The starting design was a 120-residue nanobody (VHH) modelled against the S1 motif domain of the exosome complex component Rrp4 from Thermofilum pendens. All structures here were computed, and every statement about binding rests on a prediction rather than a measurement.

Target sequence: GHIVVGKVVDIGFTSWEVDINSPYVAVLPVSEVTSRPVTISRNELSRILDVGDLILAKIVSFDLSKDPVLTIK

Starting nanobody: EVQLVESGGGLVQPGGSLRLSCAASGFTVSTSNMAWFRQAPGKEREFVAESYPSDPIYYGASVVGRFTMSRDDSKNTVYLQMNSLRAEDTAVYYCAARVRVSPRRRRSYWGQGTLVTVSS

A model of the two together, with the target as the first chain:
Amino acid sequence: GHIVVGKVVDIGFTSWEVDINSPYVAVLPVSEVTSRPVTISRNELSRILDVGDLILAKIVSFDLSKDPVLTIK
Amino acid sequence: EVQLVESGGGLVQPGGSLRLSCAASGFTVSTSNMAWFRQAPGKEREFVAESYPSDPIYYGASVVGRFTMSRDDSKNTVYLQMNSLRAEDTAVYYCAARVRVSPRRRRSYWGQGTLVTVSS
Repeated sequence: GHIVVGKVVDIGFTSWEVDINSPYVAVLPVSEVTSRPVTISRNELSRILDVGDLILAKIVSFDLSKDPVLTIK
Repeated sequence: EVQLVESGGGLVQPGGSLRLSCAASGFTVSTSNMAWFRQAPGKEREFVAESYPSDPIYYGASVVGRFTMSRDDSKNTVYLQMNSLRAEDTAVYYCAARVRVSPRRRRSYWGQGTLVTVSS
């Protein structure tokens, strides 16, 4: 997969939404960030990565809505 | 207007099963992230399951192996099959959606909830 630099622009239910300079915002699922148990809430997700944070990630797939799916593992 | 309407809640004995439905309107389920959450009295809302359009379904640790989420794209509906129910599963269950409102923006929408009571 391709390595990209992205900026966190929003927080979903169990994922971060990341701008990678693409037509559609990418999705970074919590399972692709850590294998440790995480309490799923906006507050807990924002403690790991918050809106405005820059990340280095790899594109691992695309879903049917054309959103890139990322990993930092 | 985006709407999510849960149904199928009720009273069930421990060890029993119940199937929840979430009928969606105003957006397309097949291209949205759909989720189930639950909230027991006096507790924080807890993640139950999330389905991405083309990815595996993710389950919360407390329900994995017992609950199965599914989609019926032709009916614009998602389901939660709950098996081997326990008293600790008693909660209001909420359907939720992360809906694309523009190419670069999504918004979260929530249903009103359906009560599940697990009690003998």

Numbering is sequential along each chain and follows no antibody scheme. The nanobody sat around target F13, enclosing its ring with A35 of CDR1, E50 of CDR2, A96, R98 and S108 of CDR3, and framework residues F37 and W110. Binder F47 lay against target T14 and I40, while binder E50 and Y52 hydrogen-bonded to T14, with Y52 also reaching target S15. Arginines in CDR3 formed salt bridges with acidic target residues: R98 with D10 and E17, R100 with D67, R104 with D19, and R106 with E17 and D67. This design was the first reference, the running best on which mutations were made and against which they were judged.

Trial 1 introduced D55Y, Y58W and R98V, and predicted affinity was lower. In the reference, binder D55 had no stable partner and Y58 only grazed target S31, whereas R98 paired with target D10 and E17. The mutant could not be placed with confidence, so its contacts were unknown. Valine cannot form salt bridges, which offered a plausible but unproven cause.

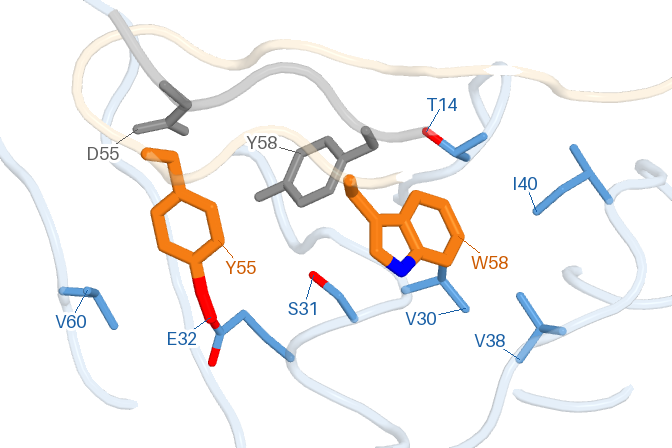
Y58W and D55Y near target T14, V30, S31, E32 and I40, with old side chains in gray, new ones in orange and target residues in blue. These views use one predicted model apiece and draw its polar contacts as dashes; the text follows the consensus of the predictions, so the two can differ.

Trial 2 combined Y52H, R98L and S108N, and the modelled interaction became far weaker. The original side chains had engaged target T14 and S15, the acidic pair D10 and E17, and F13. No reliable binding mode emerged for the mutant, and the loss could not be divided among the mutations.

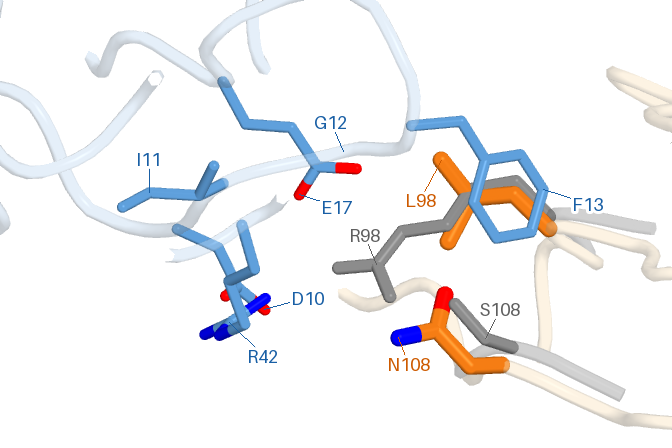
R98L and S108N beside target D10, G12, F13 and E17.

Trial 3 made S54N, D55T and Y58F, leaving predicted affinity about the same. Binder positions 54 and 55 made no lasting contact before or after. F58 settled against the hydrophobic target residues V30 and I40, but binder Y52 lost its hydrogen bonds and E50 left target F13. The gains and losses may have cancelled, and the starting design remained the reference.

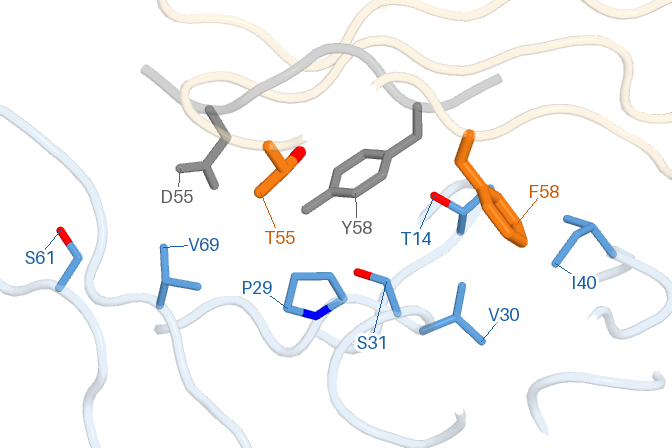
Y58F and D55T with target P29, V30, S31 and I40.

Trial 4 brought in E50D, P53T and R104L, which together were predicted to improve binding. The shorter D50 kept a hydrogen bond to target T14 but no longer reached F13, and T53 just brushed target D63. At position 104, a salt bridge to target D19 and a hydrogen bond to the S22 backbone gave way to nonpolar contact with Y24. Binder N33 also met target F13, while S108 drew back and Y52 lost its hydrogen bonds. No single mutation could be credited, and all three entered the new reference.

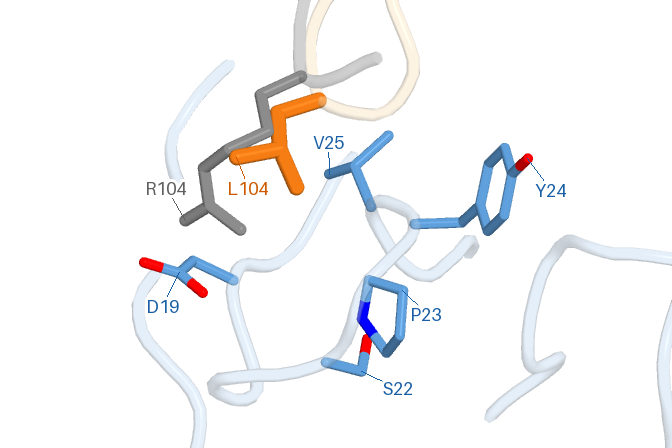
R104L next to target D19, S22, P23, Y24 and V25.

Trial 5 paired N33T with D50E and was expected to reduce affinity. E50 regained contact with target F13, but T33 scarcely reached the ring that N33 had rested against. Binder R106 also lost its salt bridge to target E17. Those losses may have outweighed the contacts gained by binder L104 and W110.

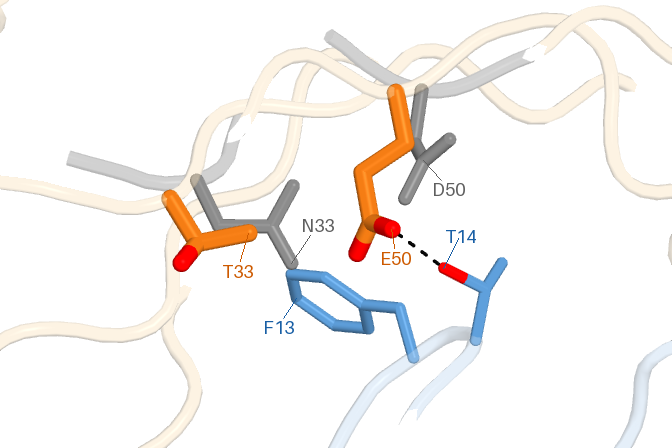
D50E and N33T beside target F13 and T14.

Trial 6 tested A96I and R98L, and predicted affinity was much lower. Both original residues had lined the pocket for target F13, with R98 also bridging to D10 and E17. The mutant had no dependable placement, so crowding by isoleucine and the loss of charge pairing remained only possible explanations.

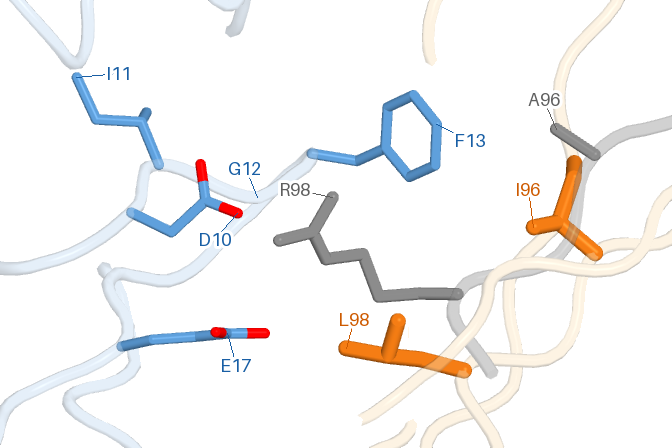
R98L and A96I with target D10, G12, F13 and E17.

Trial 7, with D55L and R98F, was predicted to impair binding. L55 found hydrophobic partners in target P29 and V69, and F98 still touched F13, though without the salt bridges. The nanobody shifted, picking up contacts with target T14, S31 and P37 while binder N33, A35 and A96 came away from F13. The new contacts apparently did not make up for the disturbed pocket and missing charge.

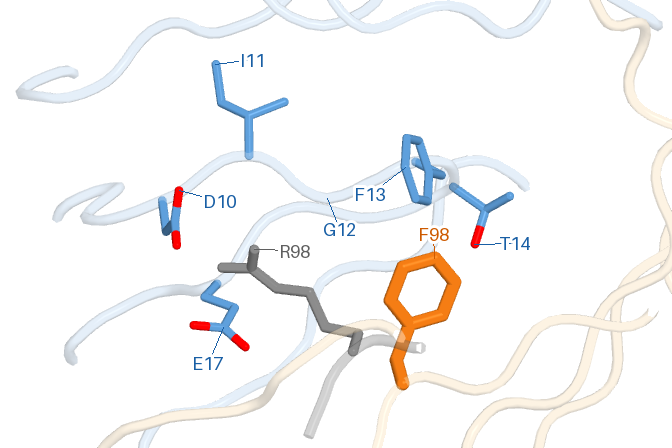
R98F among target D10, F13, T14 and E17.

Trial 8 introduced N33S, L104R and S108A, and the modelled interaction got weaker. R104 recovered its links to target D19 and the S22 backbone in place of leucine's contact with Y24. The small S33 hardly reached target F13, and A108 lost the marginal contact that serine had made. Looser enclosure of F13 was one possible cause, although binder W110 moved against the ring.

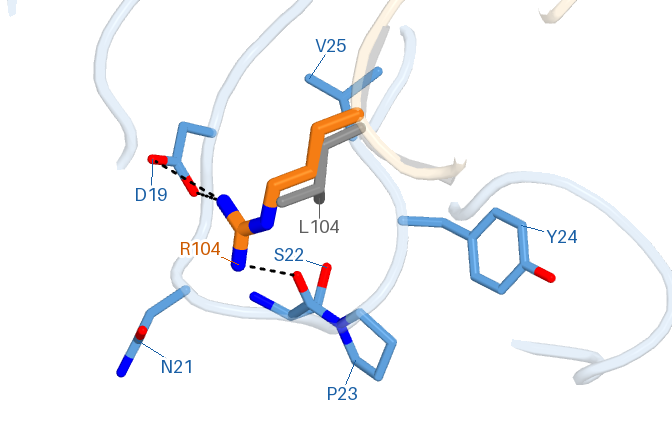
L104R near target D19, N21, S22 and Y24.

Trial 9 combined N33D with L104R, and predicted affinity was essentially unchanged. R104 made the same exchange as before, while D33, close to asparagine in size, stayed against target F13. This suggested that arginine at 104 did not by itself explain the previous result. The trial 4 design stayed as the reference.

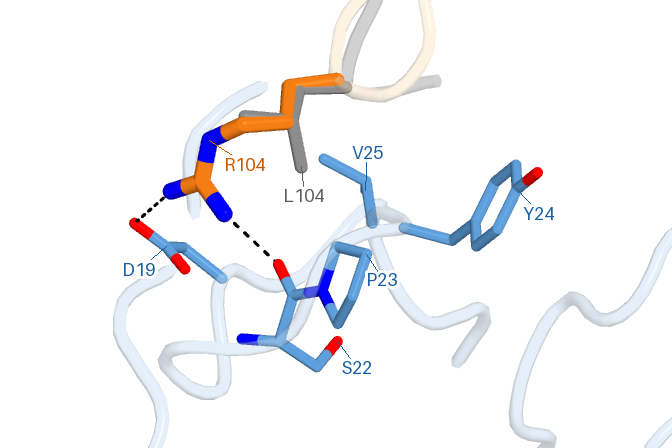
L104R alongside target D19, S22, Y24 and V25.

Trial 10 made D50E and Y52R, a pair expected to enhance affinity. The longer E50 reached target F13 and added a hydrogen bond to the T14 backbone. R52 also hydrogen-bonded to T14, giving up tyrosine's contacts with target V27, D63 and L64. The changes elsewhere resembled those of trial 5, where D50E had accompanied a loss, so the benefit seemed to depend on the residues around E50. Both mutations were carried into the new reference.

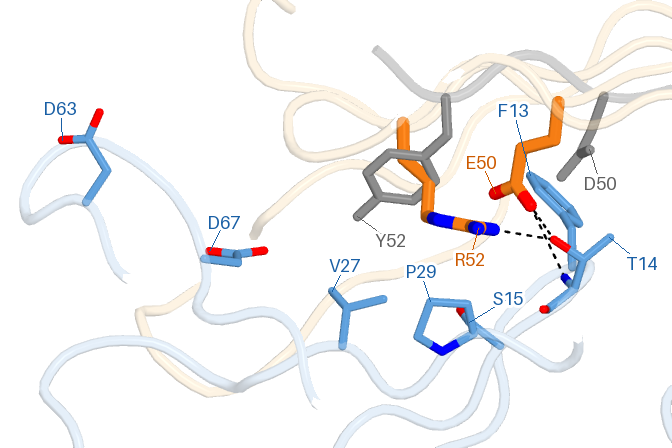
Y52R and D50E with target F13, T14, S15, V27 and D63.

Trial 11 tested E50H, S54T and S108T, and predicted affinity was lower. H50 remained against target F13 and kept a hydrogen bond to T14, but not the one to its backbone. Binder R52 also let go of T14, and W110 of F13. T54 stayed peripheral. New contacts from T108 to target F13 and from T53 to target D63 apparently failed to offset the thinner network around T14.

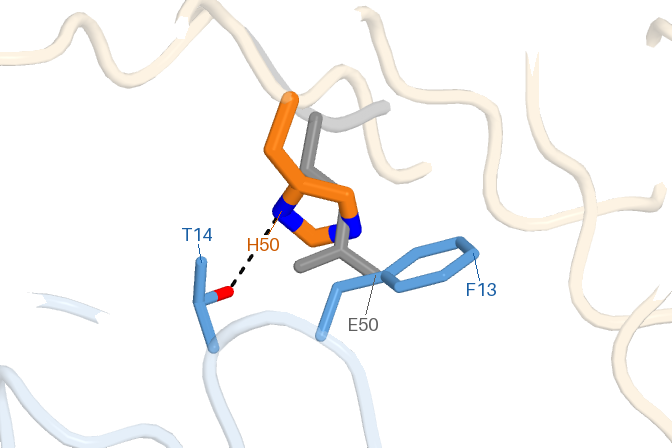
E50H beside target F13 and T14.

Trial 12 introduced R52Y and P56Y, and the modelled interaction grew stronger. Y52 hydrogen-bonded to both the side chain and backbone of target T14 while resting on V27 and P29. Where proline had made no stable contact, Y56 lay across target P29, E32 and V69 and hydrogen-bonded to S31 and E32. Tyrosine's ring and hydroxyl plausibly suited this partly nonpolar, partly polar surface, though neither mutation was tested alone. This design became the reference.

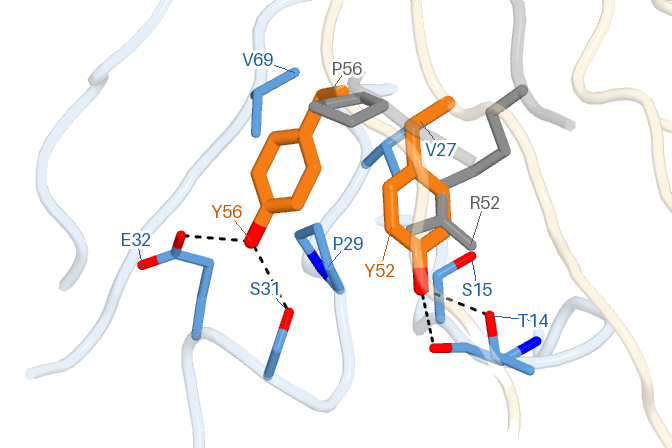
R52Y and P56Y with target T14, V27, P29, S31, E32 and V69.

Trial 13 combined N33E, Y52K and A96G, which were predicted to impair binding severely. E33 put a negative charge near target D63, K52 lost tyrosine's hydrogen bonds and ring contacts, and G96 lacked the methyl group that had supported target F13. The nanobody moved, separating binder E50 from F13 and binder Y56 from target P29. Any of these changes could have contributed.

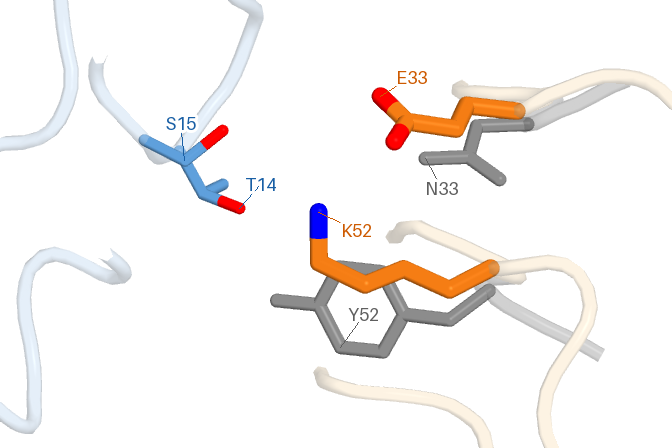
Y52K and N33E near target T14 and S15, with the old binder laid onto the new pose.

Trial 14 made R98N, R100K and L104W, and predicted affinity was far lower. N98 kept contact with target F13 and hydrogen-bonded to E17, but a neutral amide could not retain the salt bridges. K100 preserved the bridge to target D67 while losing Y24, and W104 spread over target D19, S22, P23 and V25. The missing charge at 98 was the likeliest cause, consistent with the earlier replacements there.

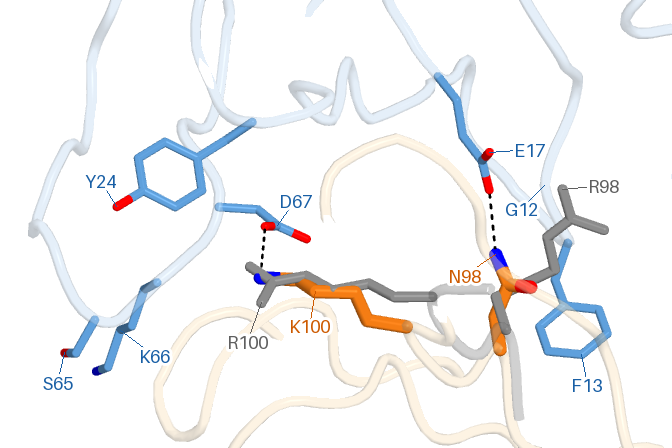
R98N and R100K among target F13, E17, Y24 and D67.

Trial 15 paired L104Y with R106H and was expected to reduce affinity. Leucine had lain against target D19 and V25, whereas Y104 only skimmed V25. H106 still touched target E17 and V25 and hydrogen-bonded to E17 and D67, but the salt bridge to D67 was gone. A mostly neutral histidine was probably a poorer match for this acidic patch.

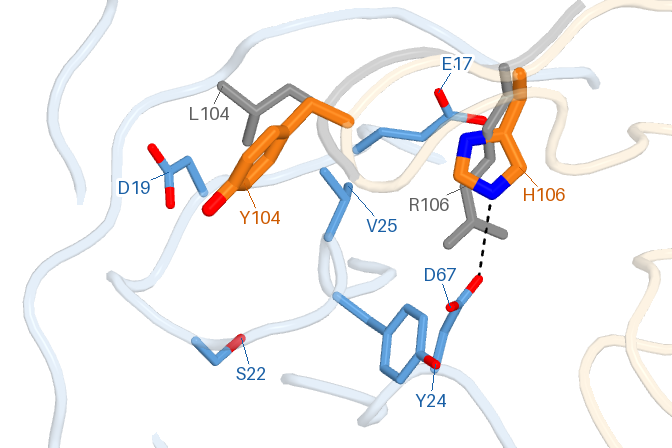
R106H and L104Y with target E17, D19, V25 and D67.

Trial 16 introduced N33L and S108A, with no clear change in the strength of the modelled interaction. A108 touched target F13 as serine had. L33 gained contact with target V27 while binder Y52 lost it, perhaps an even trade, and a restored salt bridge from binder R106 to target E17 brought no evident gain. The reference was kept.

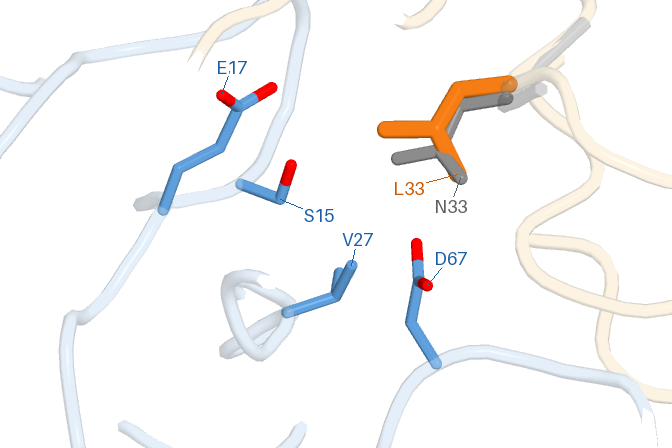
N33L near target S15, E17, V27 and D67.

The best design overall was that of trial 12, with predicted affinity far higher than at the start and a confidently modelled interface. Positions 50 and 52 had returned to their original residues, leaving P53T, P56Y and R104L as the net mutations.

Final nanobody: EVQLVESGGGLVQPGGSLRLSCAASGFTVSTSNMAWFRQAPGKEREFVAESYTSDYIYYGASVVGRFTMSRDDSKNTVYLQMNSLRAEDTAVYYCAARVRVSPLRRRSYWGQGTLVTVSS

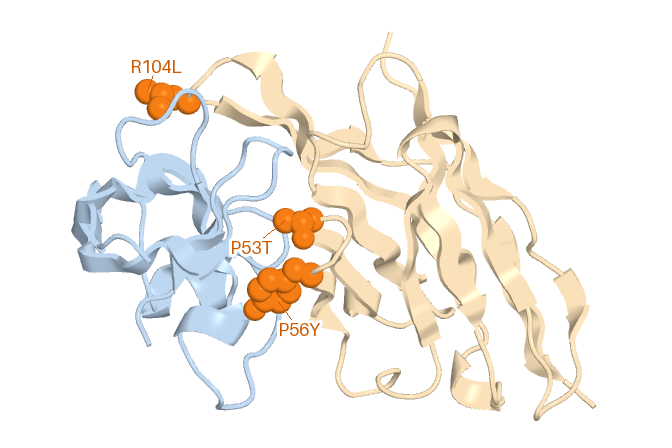
The whole final complex, with the target in pale blue, the binder in pale orange and side chains that differ from the start as orange spheres.

For this target, the predictions favored a close-fitting pocket around F13, built from small binder residues at 35, 96 and 108 and the aromatics F37 and W110. They favored arginines at 98, 100 and 106 facing target D10, E17 and D67. Every design lacking R98 fared worse, although each carried other mutations too. In CDR2, the preferred combination was E50 and Y52 hydrogen-bonding to target T14, with tyrosine at 56 extending the interface over target P29, S31, E32 and V69. Binder position 104 appeared to accept leucine or arginine, and 54 contributed little contact. The predictions argued against combinations that neutralized 98 or 106, changed the size of A96, gave up the hydrogen bonds to the target T14 backbone, or brought a negative charge close to target D63.